# Redesigning a minibinder against a phage tail assembly chaperone

A methionine on a helix near the target's C-terminus stood out in this site, with aromatic, aliphatic and charged binder side chains gathered around it. The target was a phage tail assembly chaperone from Apilactobacillus, possibly a single domain of it, and the binder had 83 residues.

Target sequence: MTEEENQNVTVNDFLAQNVKQPETKEVKFDRFNSPFKIKAINTKELNQLQKDCSTTKRDRRTGQVMKNTDQEMLNNKMVQKALLVPDLTNEELQNSYGTIGDPMGTLNSMLLAGEYADLVQEIQEVSGFESADEMVDDVKK

Starting binder: SEEEEDEEGLSPEERRARRFRRFLRRFFRRHGLSESFFASLIRSFGSLDADELSEALSRPRMRFFFSDETLQSLAREGKRVLQ

Every complex described here was modelled, and every binding outcome was predicted rather than measured. Each round altered the working design, meaning the best so far, and its changes were kept only if they improved on it.

## Round 1: L33F

The binder's loop residue L33 rested against target Q71 and E72. The predicted takeaway for L33F was that binding deteriorated. The phenylalanine reached only Q71, and hydrogen bonds to target Q71 and D133 disappeared elsewhere. The rigid ring may have shifted the binder's seating, and leucine stayed.

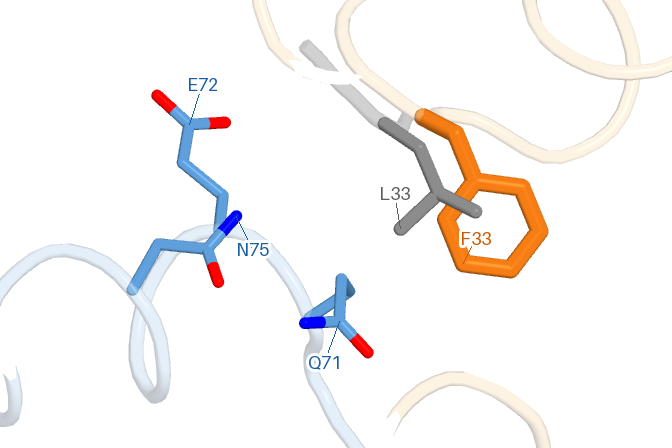
L33F beside target Q71, E72 and N75, with the old side chain gray, the new one orange and target residues blue. Only one of the repeated predictions is pictured each time, with dashes for its possible hydrogen bonds; the description keeps to bonds found in a majority of the models.

## Round 2: R43L

R43, in the binder's third helix, only grazed target Q121. With R43L, the binder was expected to bind about as readily as before. Leucine found no lasting partner, suggesting that this position contributed little, and it was not kept.

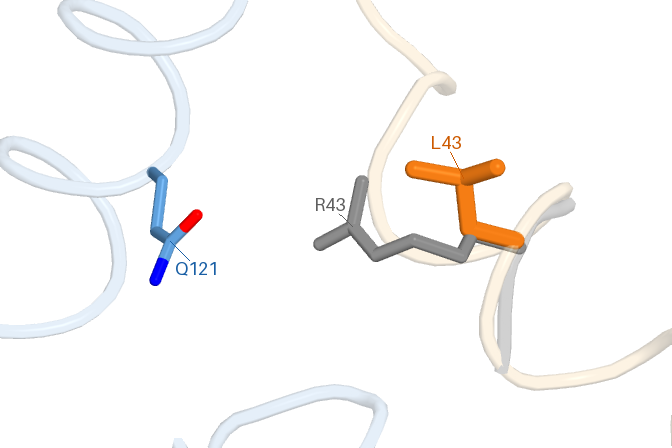
R43L near target Q121.

## Round 3: S44F+R61H

Binder S44, in the third helix, lay against target A132 and hydrogen-bonded to D133. R61, in the fifth, touched target F129 and M135 and formed a salt bridge with E130. For S44F+R61H, predicted binding was far lower, and the pair was dropped. No reliable complex emerged. A phenyl ring cannot replace serine's hydrogen bonding and may not have fitted, but neither change was tested alone.

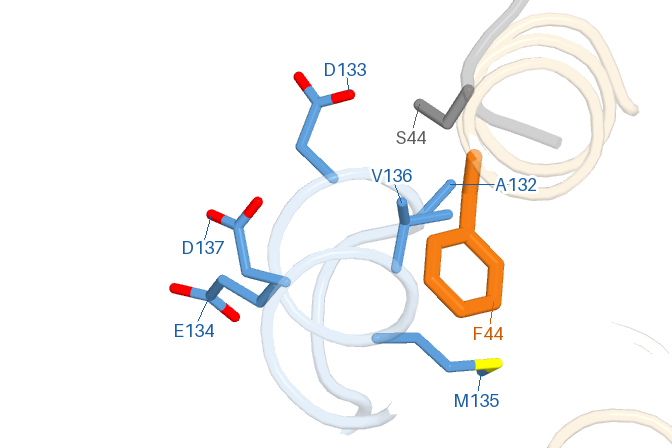
S44F, laid onto the working design's pose, beside target residues A132 through D137.

## Round 4: G32H

The binder's loop residue G32 brushed target E72. The G32H variant was modelled as neither stronger nor weaker than the working design. Histidine brushed E72 just as lightly, so there seemed to be room here but little to grip. Glycine remained.

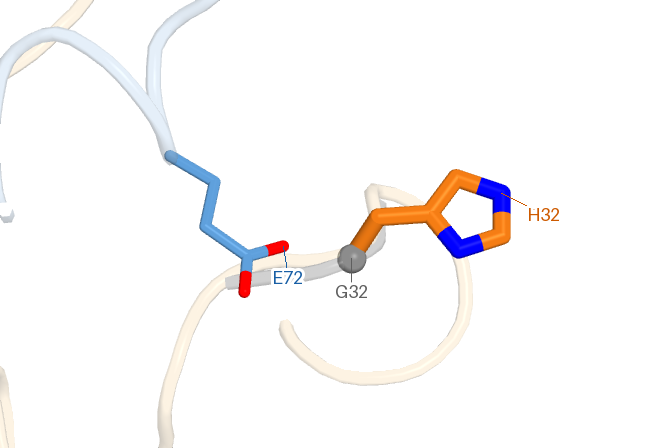
G32H near target E72.

## Round 5: R61Y+F65Q

Both positions lay in the binder's fifth helix. R61 touched target F129 and M135 and paired with E130, while F65 leaned on target Q124 and F129 and hydrogen-bonded through its backbone to Q71. Introducing R61Y+F65Q gave much tighter predicted binding, and this became the working design.

Y61 gave up the salt bridge and settled against target Q124 and M135. Q65 kept the backbone bond and added hydrogen bonds to target N75 and Q124. Nearby, binder R63 and F64 gained backbone hydrogen bonds to target K67 and Q50, respectively. Glutamine can both donate and accept hydrogen bonds, which plausibly suited these amide neighbours, but the credit belonged to the two changes together.

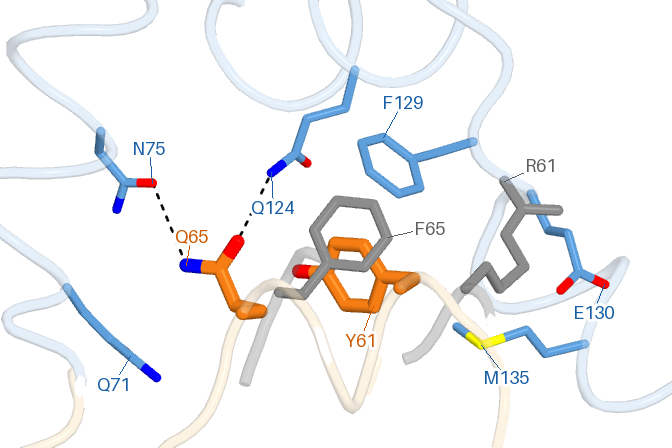
R61Y+F65Q among target Q71, N75, Q124, F129, E130 and M135.

## Round 6: D68H

D68, in the binder's sixth helix, sat against M66 and K67 on a target strand, bonding to the K67 backbone through both its own backbone and its side chain. D68H was computed to bind less well and was discarded. Histidine made no stable contact, and the bonds from binder R63 to target K67, F64 to Q50 and S67 to N68 vanished. Aspartate's short carboxylate probably pinned this segment to the strand.

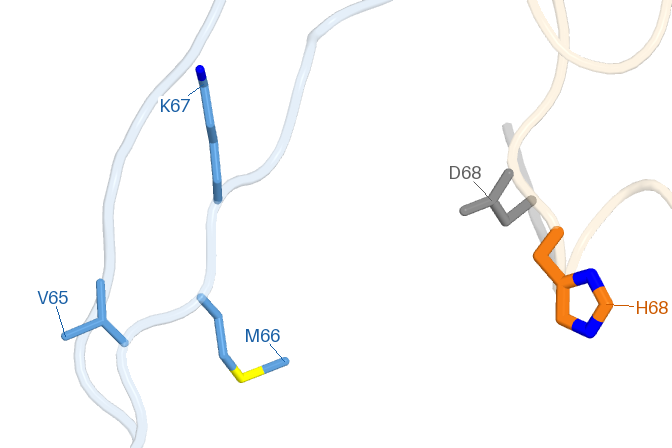
D68H beside target V65, M66 and K67.

## Round 7: S67T

The binder's loop residue S67 hydrogen-bonded to target N68 and the backbone of T69. For S67T, the prediction was that binding deteriorated sharply. Threonine only skimmed target T69 and Q71, while binder R63 and F64 lost their backbone bonds. Although the hydroxyl remained, the added methyl probably kept it from lining up with the strand. Serine stayed.

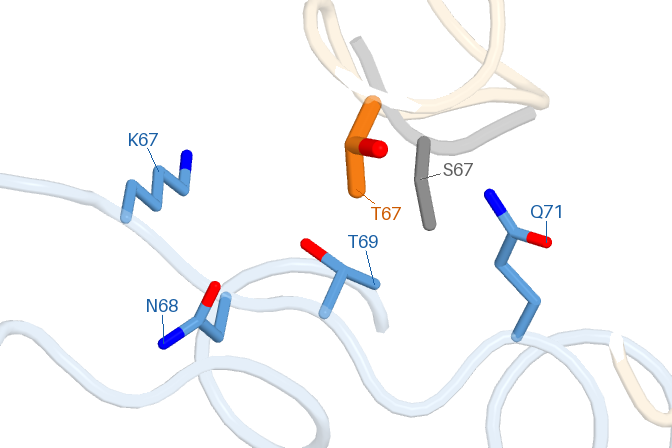
S67T beside target K67, N68, T69 and Q71.

## Round 8: F37Y+E52Q

The binder's loop residue F37 nestled among target N75, Y116, A117 and V120. E52, in the fourth helix, lay against target V139 and formed a salt bridge with K140. Carrying F37Y+E52Q, the binder was expected to bind far less readily, so neither was kept. Y37 lost A117, neutral Q52 lost the salt bridge, and binder S67 let go of the strand. Either a hydroxyl in a largely nonpolar patch or the missing charge could have been responsible.

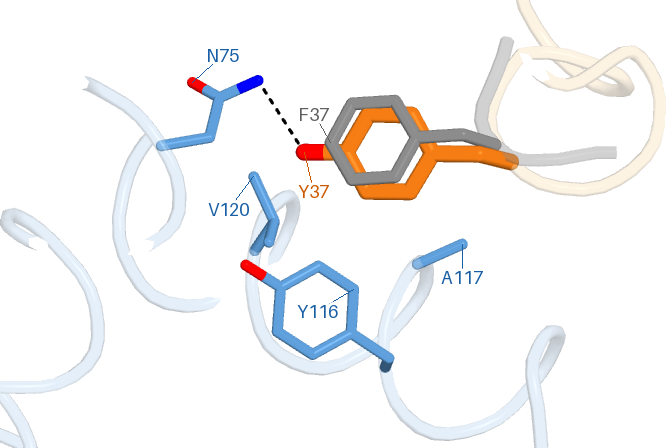
F37Y with target N75, Y116, A117 and V120.

## Round 9: S36T

The binder's loop residue S36 made glancing contact with target A113 and A117. For S36T, predicted binding was higher, and the change joined the working design. Threonine packed against A113, with no other contacts gained or lost. Its extra methyl probably filled a small gap beside the alanine.

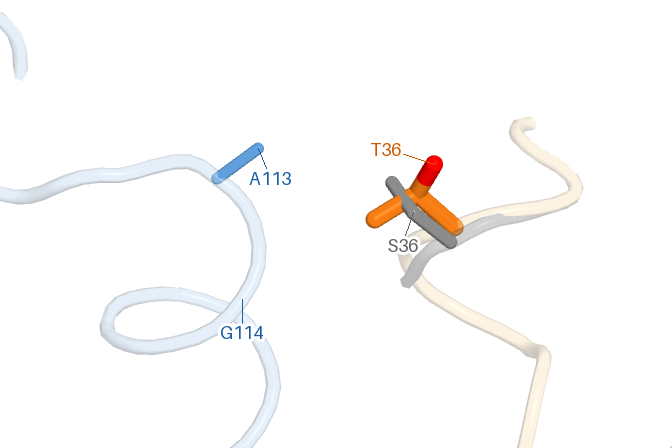
S36T beside target A113 and G114.

## Round 10: F38M

F38, in the same binder loop, only brushed target Q71. The F38M variant was modelled as by far the weaker binder and was set aside. It gave no trustworthy docking arrangement, which so light a contact did not explain. The ring may have supported the binder's own fold.

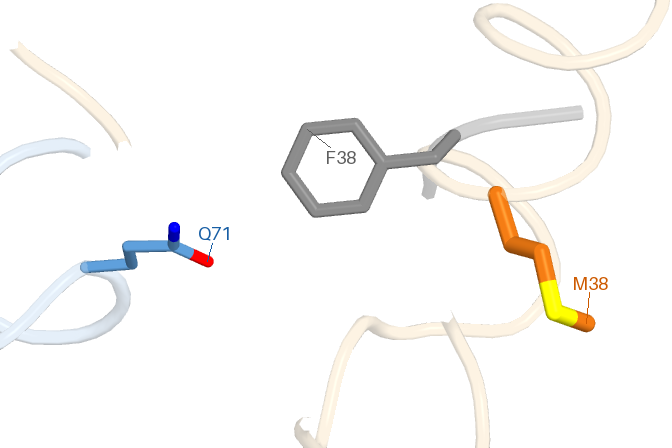
F38M, laid onto the working design's pose, near target Q71.

## Round 11: E52G+E69K

Binder E52 touched target V139 and paired with K140, while E69, in the sixth helix, grazed target M66. Introducing E52G+E69K gave much looser predicted binding, and both were dropped. Neither new residue held a contact, and binder S47 lost its backbone bond to K140. As in round 8, losing the E52 charge accompanied a steep decline, though again alongside another change. Glycine may also have loosened the helix.

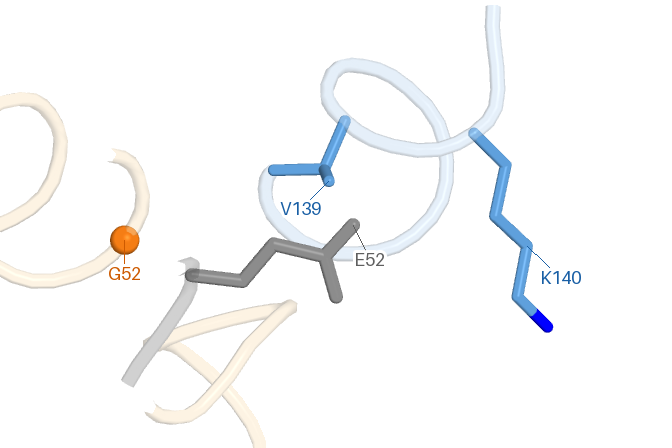
E52G beside target V139 and K140.

## Round 12: F64Y

F64, in the binder's fifth helix, sat among target L46, Q50, L74, M78 and F129. F64Y was computed to bind about as well as the working design. Tyrosine preserved those contacts and added a hydrogen bond to the L46 backbone. That bond may only have repaid the cost of taking a hydroxyl out of water, and phenylalanine was retained.

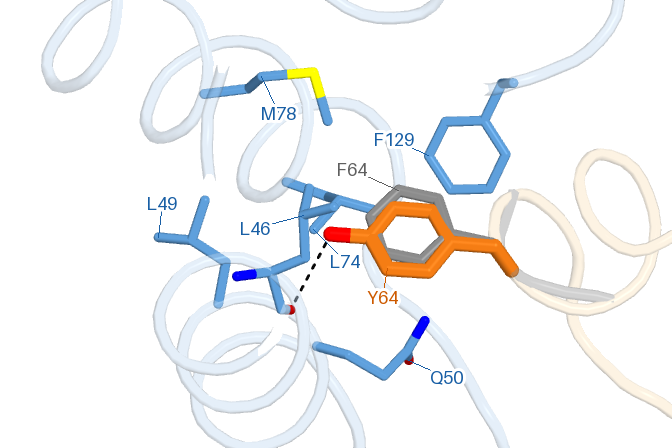
F64Y among target L46, L49, Q50, L74, M78 and F129.

## Round 13: P60F

P60, at the start of the binder's fifth helix, lightly touched target F129. The predicted takeaway for P60F was that binding deteriorated badly, so proline stayed. No dependable complex formed. Proline often helps start a helix, so its loss, or the new ring's bulk, may have displaced the interface residues that followed.

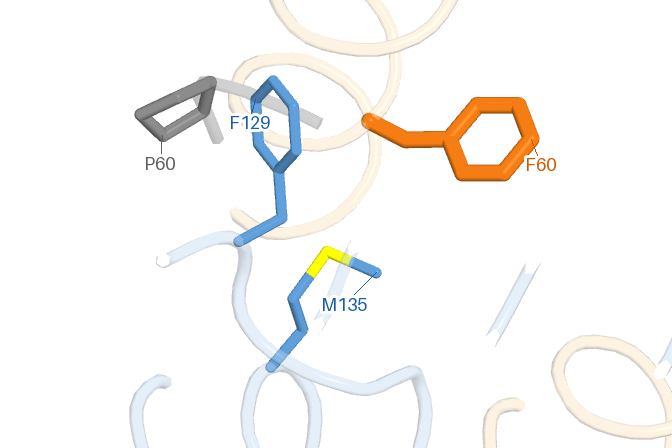
P60F, laid onto the working design's pose, near target F129 and M135.

## Round 14: L48M+D68E

The binder's loop residue L48 rested on target V136, and D68 gripped the strand at target M66 and K67. With L48M+D68E, the binder was expected to bind much less readily, and the pair was rejected. M48 extended to target V139, but binder F45 left V136 and S44 lost its bond to D133. E68 held no contact despite keeping the charge, hinting that length mattered there. The two effects could not be separated.

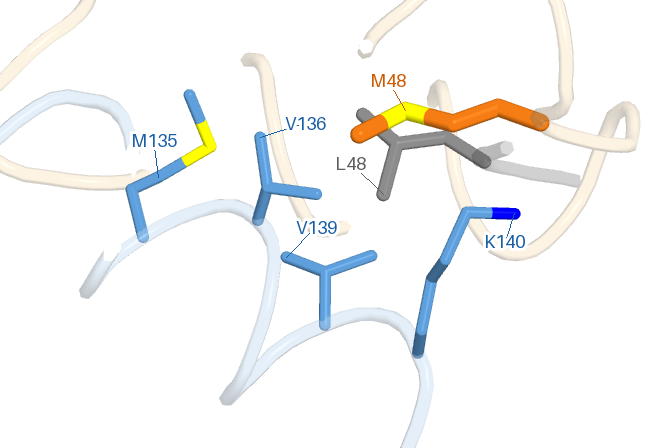
L48M beside target M135, V136, V139 and K140.

## Round 15: E55W

E55, in the binder's fourth helix, lay against target V139. For E55W, predicted binding was steady. Tryptophan spread across target M135, D138 and V139, but binder R59 lost its salt bridge to D138. The gain and loss may have cancelled, and glutamate stayed.

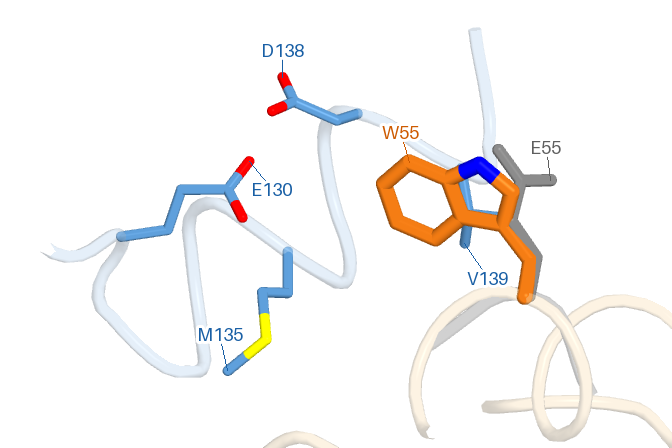
E55W near target E130, M135, D138 and V139.

## Round 16: L48F

Binder L48 still rested on target V136. The L48F variant was modelled as much the weaker binder and was discarded. The ring also reached target V139 and K140, yet binder F45 lost V136, and S44 lost A132 and its bond to D133. The same losses had accompanied methionine, suggesting that a longer or bulkier side chain here pushed the third helix out of place.

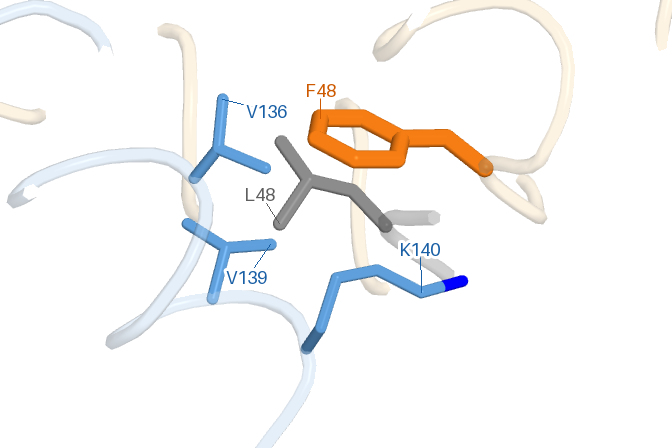
L48F beside target V136, V139 and K140.

## Round 17: S40F+D68I

S40, in the binder's third helix, skimmed target Q121 and A132, while D68 bonded to the target's K67 backbone. Introducing S40F+D68I gave far looser predicted binding, and neither was kept. The model offered no convincing placement. Isoleucine could not supply aspartate's side-chain hydrogen bond, and the ring may have crowded the target, but their shares were unknown.

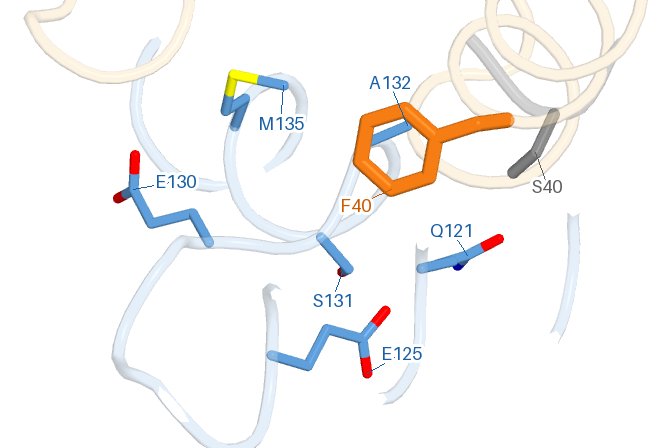
S40F, laid onto the working design's pose, near target Q121, E125, E130, S131, A132 and M135.

## Round 18: Y61V

Binder Y61 lay against target Q124 and M135. Y61V was computed to bind roughly as well as the working design, and tyrosine remained. Valine kept M135 and traded Q124 for F129, while binder Q65 lost its bond to target N75. Apparently nonpolar contact with M135 sufficed, without an aromatic ring.

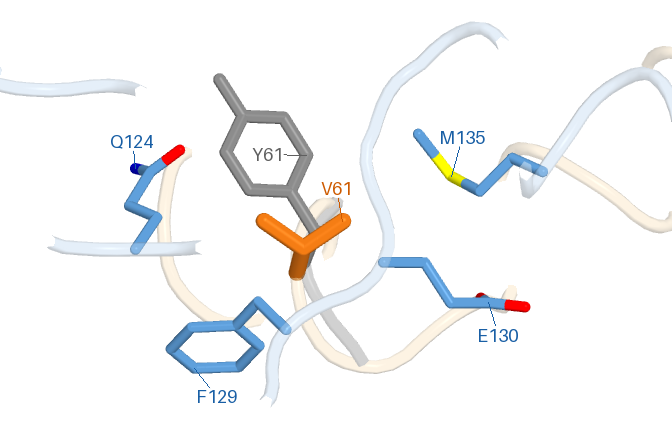
Y61V among target Q124, F129, E130 and M135.

## What this target wants from a binder

The best design carried S36T+R61Y+F65Q. Its interface was modelled with confidence, and it was predicted to bind far better than the starting design.

Final binder: SEEEEDEEGLSPEERRARRFRRFLRRFFRRHGLSETFFASLIRSFGSLDADELSEALSRPYMRFQFSDETLQSLAREGKRVLQ

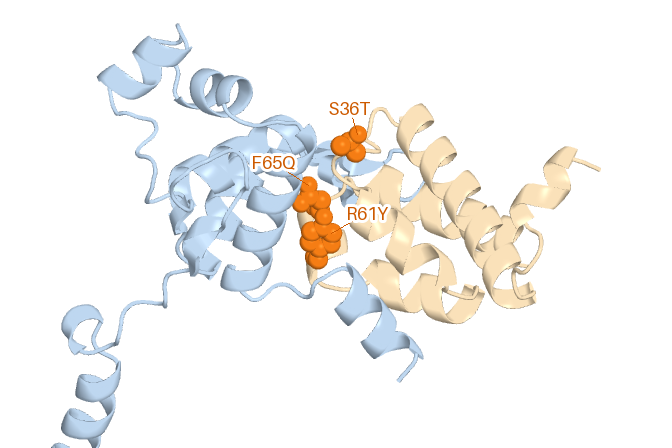
The final complex, with the target pale blue, the binder pale orange and side chains that differ from the start as orange spheres.

The predictions favored nonpolar packing on the target's helices. Binder F45, M62 and a tyrosine or valine at 61 covered target M135, and L48 fitted against V136. An aromatic ring at binder position 64 sat among target L46, L74, M78 and F129, binder F37 lay on Y116 and V120, and T36 met A113.

Around these patches, the predictions favored precisely sized polar groups: binder S67 and D68 along the target strand, Q65 toward N75 and Q124, and, less certainly, S44 toward D133 and E52 opposite K140.

They argued against enlarging binder L33, L48 or S67, replacing D68, or disturbing F38 and P60, however light their contacts. Extra contacts at binder positions 55 and 64 brought no clear predicted gain, so a new contact was best judged alongside what it cost.